# A nanobody against ribosomal protein bS16

The surface this nanobody covered on bS16, a protein of the bacterial small ribosomal subunit, ran from a charged loop along a strand to two helices and the C-terminal tail. None of these binders was made or tested, and all structures and binding outcomes are computed predictions.

Target: MAVRIRLARIGGKKQPSYRIIVTDSENINLSNHLEQIGFYNPRAEKDNIKIDLAKYDNWIKKGAKPTETVATLIKALRRANPPA

Starting nanobody: QVQLQESGGGLVQAGGSLRLSCAASGGSSRLESAGWFRQAPGKEREFVAASRRLSGSTYYADSVRGRFTISRDNAKNTVYLEMNSLKPEDTAVYYCAADTYLTNRELPRIDYDFWGQGTQVTVSS

Predicted structure:
Amino acid sequence: MAVRIRLARIGGKKQPSYRIIVTDSENINLSNHLEQIGFYNPRAEKDNIKIDLAKYDNWIKKGAKPTETVATLIKALRRANPPA
Amino acid sequence: QVQLQESGGGLVQAGGSLRLSCAASGGSSRLESAGWFRQAPGKEREFVAASRRLSGSTYYADSVRGRFTISRDNAKNTVYLEMNSLKPEDTAVYYCAADTYLTNRELPRIDYDFWGQGTQVTVSS
């Protein structure tokens, strides 16, 4: 069993936007995801990503593996919100 | 679903102090951004203060800067507003507002996802 955290496209090819979802990689039907934890809109200049970081961290703690794209987005968001 | 509950309001004389609390319940999510707003009778709701969980950055309306302090207890998922040197014009219903998503949106904002029911603060002269 491999739980992944990945982007799921909800916009058209010319106007892509994404949900950030938790899926079981053994389930080939991606419409049956376990949980949605955020949004990503690559075309927006600001306010282009939202994530429930508590849910993300909890899934990581339980062994979920983010795609490289998701991990990179989360790292960038954390760097924009540095601890004081 | 997160629920916010304010407490600590009441009647106080001008020059006095109050501490408002906003407790979050009903979920495992963190309050990534949280703030206080107020609304006096016949006026629009106005921003008072906000803070971000990760950075600890705080923002204040000019009318309260130096008198009010926002703070957080992240372990209890609770946000506070310490109000000092209170004036009659501070009389209002105070609302807690918060988001559970971490975003790169700038503060201050008025479009928070979650709102409390409000607590009355009355400052007599």
């Amino acid at each position: 069993m491999a739980v992944r955290i990945r982007l799921a496209r909800i916009g058209g090819k010319k106007q892509p936007s994404y949900r950030i979802i938790v899926t079981d990689s053994e389930n080939i039907n991606l419409s049956n995801h376990l949980e949605q934890i955020g949004f990503y809109n690559p075309r927006a200049e600001k306010d282009n990503i939202k994530i429930d970081l508590a849910k993300y961290d909890n899934w990581i703690k339980k062994g979920a593996k983010p795609t490289e794209t998701v991990a990179t987005l989360i790292k960038a968001l954390r760097r924009a919100n540095p601890p004081a | 679903q997160v629920q916010l509950q304010e407490s600590g309001g009441g009647l106080v004389q001008a020059g006095g102090s109050l501490r408002l609390s906003c407790a979050a319940s009903g979920g495992s999510s963190r309050l990534e951004s949280a703030g206080w707003f107020r609304q006096a009778p016949g006026k629009e709701r106005e921003f008072v203060a906000a803070s971000r969980r990760l950075s600890g950055s705080t923002y204040y309306a000019d009318s309260v800067r130096g008198r009010f302090t926002i703070s957080r207890d992240n372990a209890k998922n609770t946000v506070y507003l310490e109000m000092n040197s209170l004036k009659p014009e501070d009389t209002a219903v105070y609302y807690c507002a918060a988001d559970t998503y971490l975003t790169n949106r700038e503060l201050p904002r008025i479009d928070y996802d979650f709102w409390g029911q409000g607590t009355q603060v009355t400052v007599s002269s």

Numbering is sequential along each chain, not by an antibody scheme. Initially, the binder's CDR3 lay along the target's Lys46 to Asp52, CDR1 met Asp52, Ala54 and Asp57, and CDR2 reached Asn81. Every swap below is in the binder.

## The tail and the charged loop

The first mutant was Ser55Tyr, in CDR2, where the serine grazed the target's Pro82, Pro83 and Ala84. One would expect it to bind much more weakly than the starting design. No reliable pose emerged, perhaps because the ring was too bulky to sit against the tail.

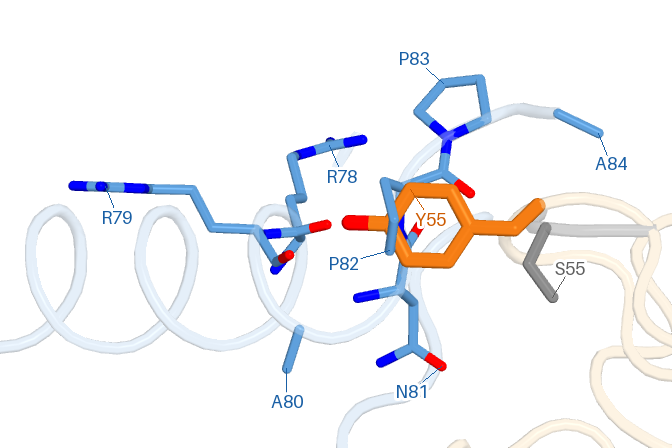
Ser55Tyr overlaid on the earlier pose near target Arg78 to Ala84, with the old side chain gray, the new one orange and the target blue. The close-ups each come from a single predicted structure, whose polar contacts are dashed; a bond that most other predictions lack is treated as absent in the text.

Arg105Gly removed a CDR3 side chain that lay against the target's Asp47 and formed a salt bridge with it. With this swap, the binder was predicted to outbind the starting design, and it became the best design so far. Gly105 hardly reached Asp47, but the binder's Asn104 now rested on that residue, Thr100 hydrogen-bonded to target Asp52, and Ser55 met target Asn81. An exposed salt bridge can be worth little, and glycine may have let the loop settle better.

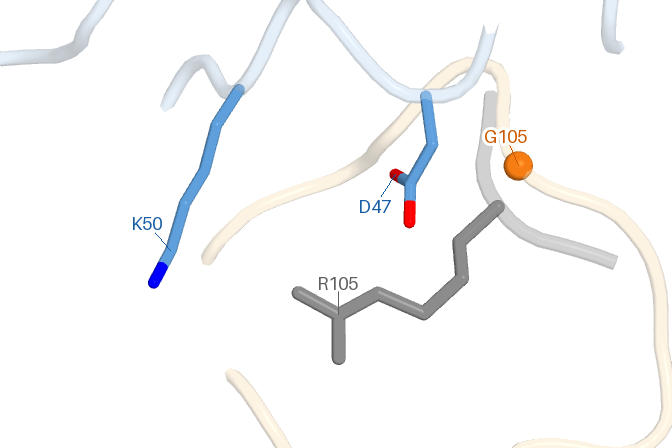
Arg105Gly beside target Asp47 and Lys50.

## The strand and its neighboring helices

In Arg53Leu/Tyr101His/Thr103Gln, the arginine had no lasting contact, the tyrosine covered target Lys50, Ile51 and Asp52, and the threonine lay on Lys50 while its backbone bonded to Asn81. After these swaps, the modelled binder held on far more loosely than the best design so far. Its placement was uncertain; disturbing two residues on the strand is a plausible cause.

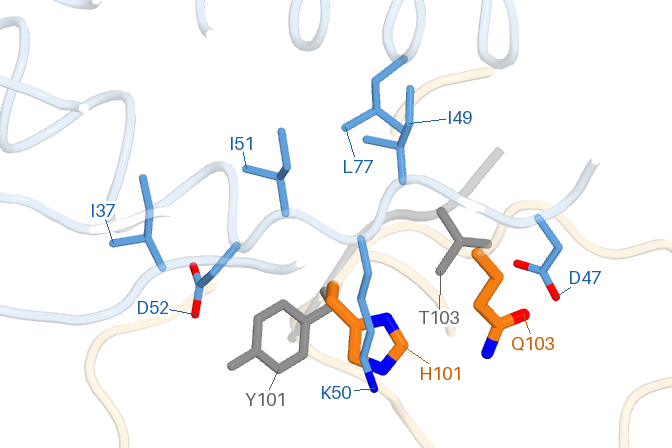
Tyr101His and Thr103Gln overlaid on the earlier pose near target Ile49 to Asp52.

Leu102Gln changed a residue that paired its backbone with target Ile51 and nestled against Leu53, Leu77 and Asn81. The predicted takeaway was that binding deteriorated. Glutamine kept all those contacts, and the binder's Leu54 gained one with Asn81. The likely cost was chemical: a polar amide gives up water without finding partners among leucines.

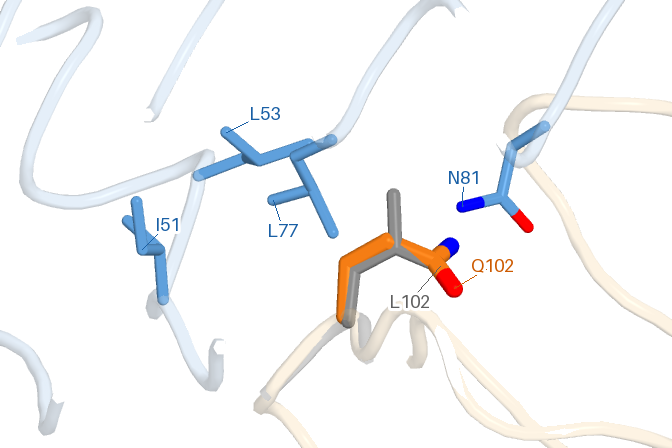
Leu102Gln among target Ile51, Leu53, Leu77 and Asn81.

Next came Leu54Tyr/Gly56Ala/Asp111Lys. The leucine only skimmed target Leu53, Arg78 and the tail, and the other two had no persistent contacts. One would expect this mutant to bind more tightly than the best design so far, and all three swaps were carried forward. Tyr54 packed against target Leu53, Arg78 and Asn81, while Ala56 brushed Ala84 and Lys111 stayed clear. The binder's Arg30 and Arg109 lost salt bridges, and Thr100 its hydrogen bond. The ring's broader packing may have outweighed those losses, though this mutant alone could not assign credit.

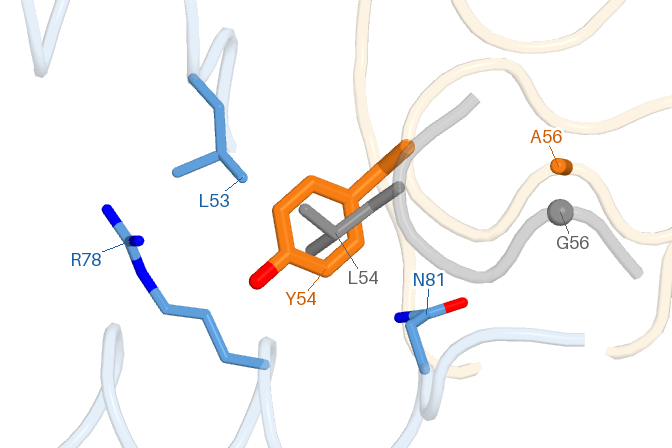
Leu54Tyr and Gly56Ala with target Leu53, Arg78 and Asn81.

Ala56Arg/Tyr101Ile/Gly105Ser replaced two residues that lightly touched target Ala84 and Asp47, respectively, and the tyrosine spanning Phe39 and Lys50 to Asp52. With these included, the binder was predicted to fall far short of the best design so far. Arg56 still only brushed Ala84, Ser105 hydrogen-bonded to Asp47, and binder Arg30 regained its bridge to Asp57. Ile101, however, missed Phe39, so lost aromatic packing may have mattered more than the added polar contacts.

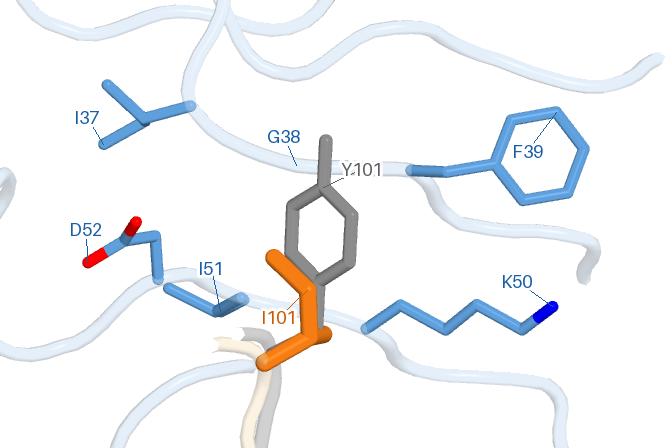
Tyr101Ile against target Phe39 and Lys50 to Asp52.

## Both edges of the site

Before Ser29Asp/Asn104Tyr/Asp113Ser, Ser29 hydrogen-bonded to target Asp52 and Lys55, Asn104 bonded to Asn48 and Ile49, and Asp113 barely reached Lys50. After the swaps, the predicted hold was much looser than that of the best design so far. No dependable pose was found. Asp29 might have repelled target Asp52, and tyrosine could hardly reproduce the compact amide's bonds.

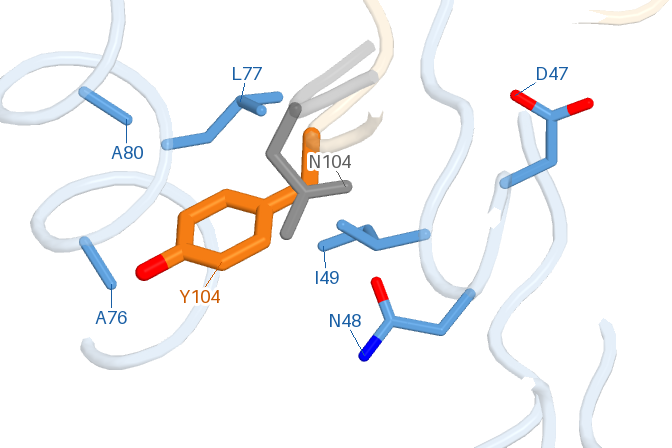
Asn104Tyr near target Asp47, Asn48 and Ile49.

Tyr54Phe/Ser57Lys/Asp113Arg altered the ring lying on target Leu53, Arg78 and Asn81, plus two residues with faint contacts to Ala84 and Lys50. Here predicted binding deteriorated sharply. Phe54 traded that packing for a backbone bond to Ala84, Lys57 and Arg113 made no stable contact, and the binder's Ser29 and Ser55 lost hydrogen bonds. The missing hydroxyl could have mattered, but so could two new positive charges facing a basic protein.

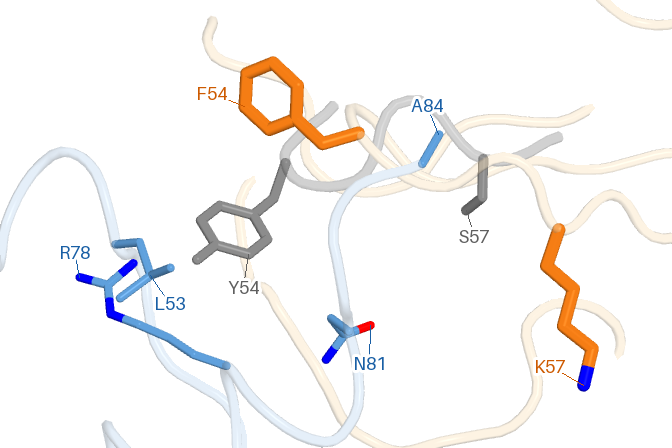
Tyr54Phe and Ser57Lys with target Leu53, Arg78, Asn81 and Ala84.

## The strand and the helix cleft

Leu102Phe/Thr103Pro/Asp113Pro changed the leucine paired with target Ile51, the threonine on Lys50 and Asn81, and the aspartate grazing Lys50. One would expect far weaker binding than from the best design so far. The mutant had no trustworthy pose. Proline restricts the backbone and lacks an amide hydrogen, while phenylalanine may have crowded the leucine's site.

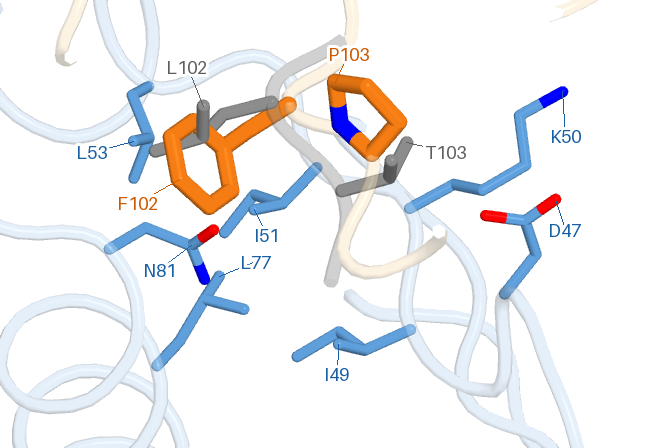
Leu102Phe and Thr103Pro near target Lys50, Ile51, Leu53, Leu77 and Asn81.

Tyr54Ser changed only the residue resting on target Leu53, Arg78 and Asn81. Carrying it, the binder was predicted to underperform the best design so far by a wide margin. Serine just skimmed Asn81 and Pro83, although binder Thr100 recovered its bond to Asp52. A hydroxyl without the ring apparently could not fill this cleft.

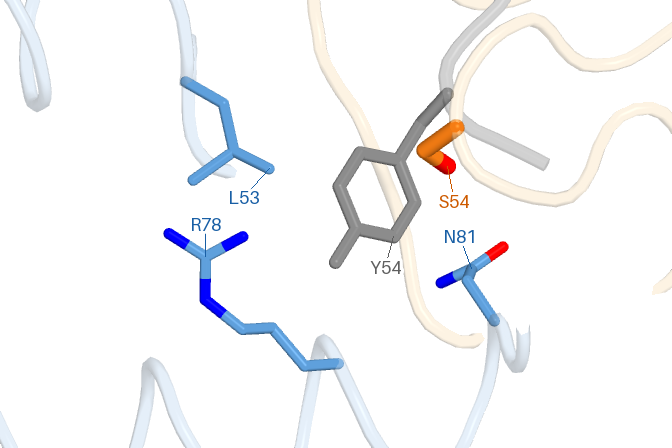
Tyr54Ser beside target Leu53, Arg78 and Asn81.

Ser29Ile/Leu102Ile/Asn104Asp involved three hydrogen-bonding positions, which met target Asp52 and Lys55, Ile51, and Asn48 and Ile49, respectively. Afterwards the modelled grip was far looser than in the best design so far, with no convincing pose. Ile29 had no hydroxyl, Ile102 branched closer to the backbone, and Asp104 could not donate side-chain hydrogen bonds; any of these might have been responsible.

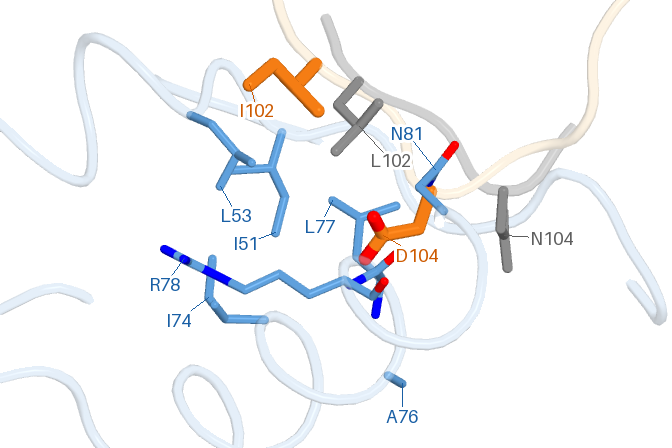
Leu102Ile and Asn104Asp overlaid on the earlier pose near target Ile51, Leu53, Leu77 and Asn81.

## The rim and the contacts within it

Arg30Ala/Arg52Tyr/Arg109Asn removed three arginines. Arg30 leaned on target Ala54, Arg52 hydrogen-bonded to Asn81, and Arg109 had no regular partner. The computed takeaway was improved binding, making this the best design so far. Ala30 barely met Ala54, and neither Tyr52 nor Asn109 made lasting contact. Elsewhere, binder Arg53 settled on target Ala54, Asn104 added a backbone bond to Asp47, and Asp113 formed a salt bridge with Lys50, while Ser55 left Asn81. Shedding positive charge may have suited this basic target, but no swap was isolated.

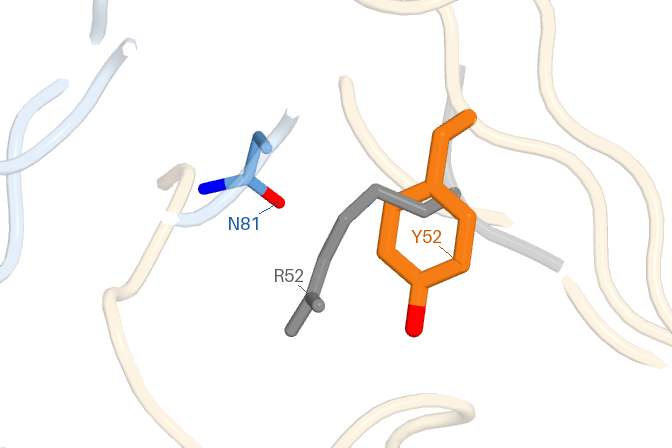
Arg52Tyr near target Asn81.

Ser29Glu/Tyr54Val/Thr103Ser altered the serine bonded to target Asp52 and Lys55, the ring in the cleft, and the threonine on Lys50. One would expect it to bind much more weakly than the best design so far. No clear pose resulted. Glutamate brought negative charge toward Asp52, and both other swaps removed packing surface, so the causes could not be separated.

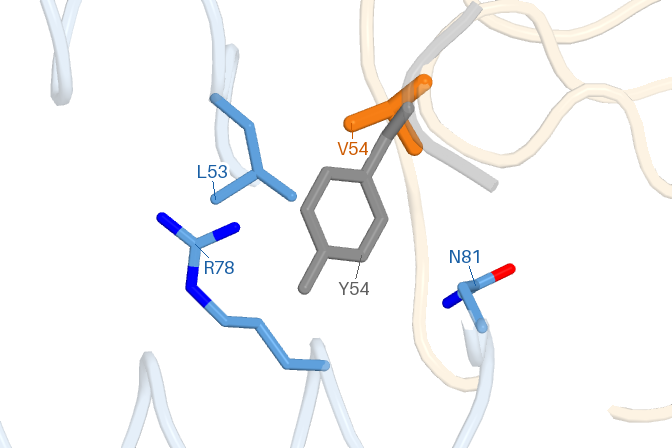
Tyr54Val beside target Leu53, Arg78 and Asn81.

Ser29Leu/Asn104Ile/Asp113Lys replaced the same serine, the asparagine bonded along target Asp47 to Ile49, and the aspartate paired with Lys50. With these swaps, the binder was expected to trail the best design so far badly. It could not be placed with confidence. Two polar side chains had become hydrophobic, and Lys113 would probably have repelled target Lys50.

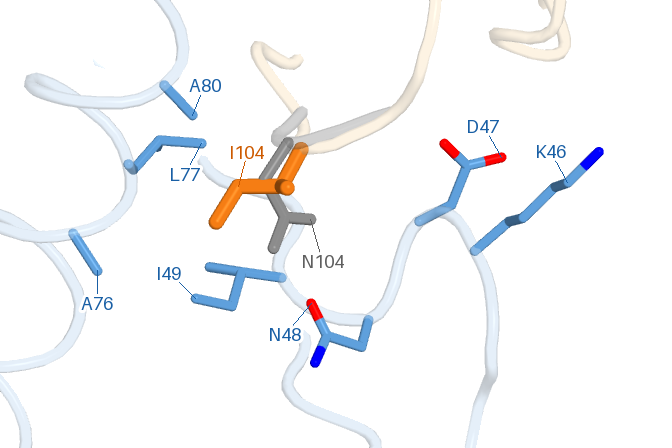
Asn104Ile near target Lys46 to Ile49.

In Ser28Gly/Arg53Ile/Leu102Ser, the original residues hydrogen-bonded to target Lys55, rested on Ala54, and lay against Ile51, Leu77 and Asn81, respectively. The modelled mutant held on far more loosely than the best design so far and found no settled pose. Serine at 102 probably left hydrophobic surface uncovered, though the other swaps may have contributed.

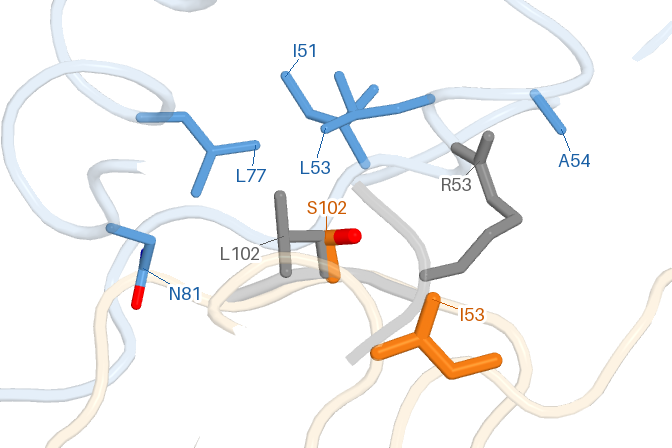
Arg53Ile and Leu102Ser near target Ile51, Ala54, Leu77 and Asn81.

## The cleft and the tail

Tyr54Val, now alone, replaced the ring on target Leu53, Arg78 and Asn81. The takeaway was a steep predicted decline in binding. Valine touched Asn81 and Pro83 and bonded through its backbone to Ala84, but missed Leu53 and Arg78. The binder's Ser29, Arg53 and Ser55 each lost a contact too. Hydrophobicity without reach seemed insufficient.

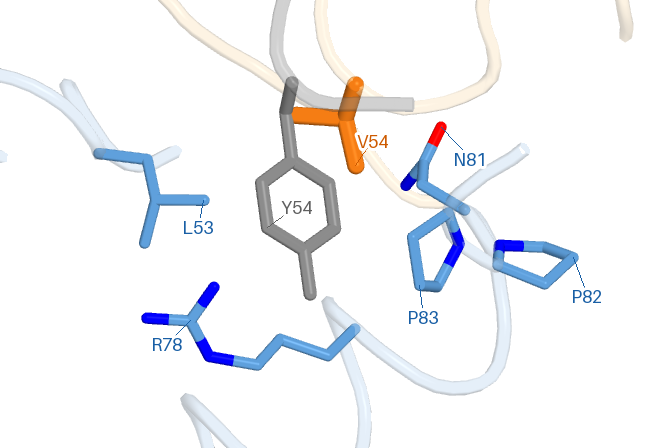
Tyr54Val with target Leu53, Arg78 and Asn81 to Pro83.

Glu32Asp/Ser55Gly/Leu107Tyr changed a glutamate grazing target Leu53, a serine sharing a backbone bond with Ala84, and a leucine brushing Ala80 and Asn81. One would expect much weaker binding than from the best design so far. No reliable pose emerged, and these sparse contacts did not explain why.

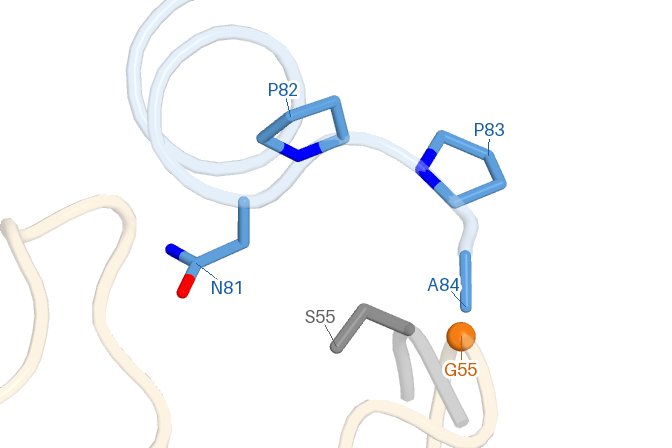
Ser55Gly overlaid on the earlier pose near target Asn81 to Ala84.

## What this surface wants

The overall best design carried Arg30Ala/Arg52Tyr/Leu54Tyr/Gly56Ala/Arg105Gly/Arg109Asn/Asp111Lys. It had a confidently modelled interface and was predicted to bind far better than the start.

Final nanobody: QVQLQESGGGLVQAGGSLRLSCAASGGSSALESAGWFRQAPGKEREFVAASYRYSASTYYADSVRGRFTISRDNAKNTVYLEMNSLKPEDTAVYYCAADTYLTNGELPNIKYDFWGQGTQVTVSS

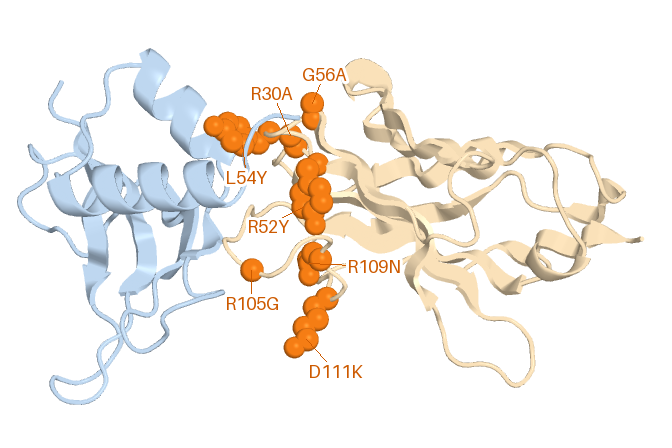
The final complex, with the target pale blue, the binder pale orange and the changed side chains as orange spheres.

The predictions favor a CDR3 that pairs with the target's strand: aromatic Tyr101 reaching Phe39, hydrophobic Leu102 beside Ile51 and Leu77, Thr103 on Lys50, and the Asn104 amide bonded into the Asp47 to Ile49 stretch. In CDR2, they favor a large tyrosine at 54 spanning target Leu53, Arg78 and Asn81, with small Ser55 against the tail. At the edges, Ser28 and Ser29 supply hydroxyls near target Lys55 and Asp52, and Asp113 complements Lys50.

Single swaps support the preferences at 54, 55 and 102, and glycine over arginine at 105; the rest are inferred from contacts and combined swaps. The predictions argue against shrinking 54, enlarging 55 or making 102 polar, and, more tentatively, against crowding the rim with arginines, even ones that form salt bridges.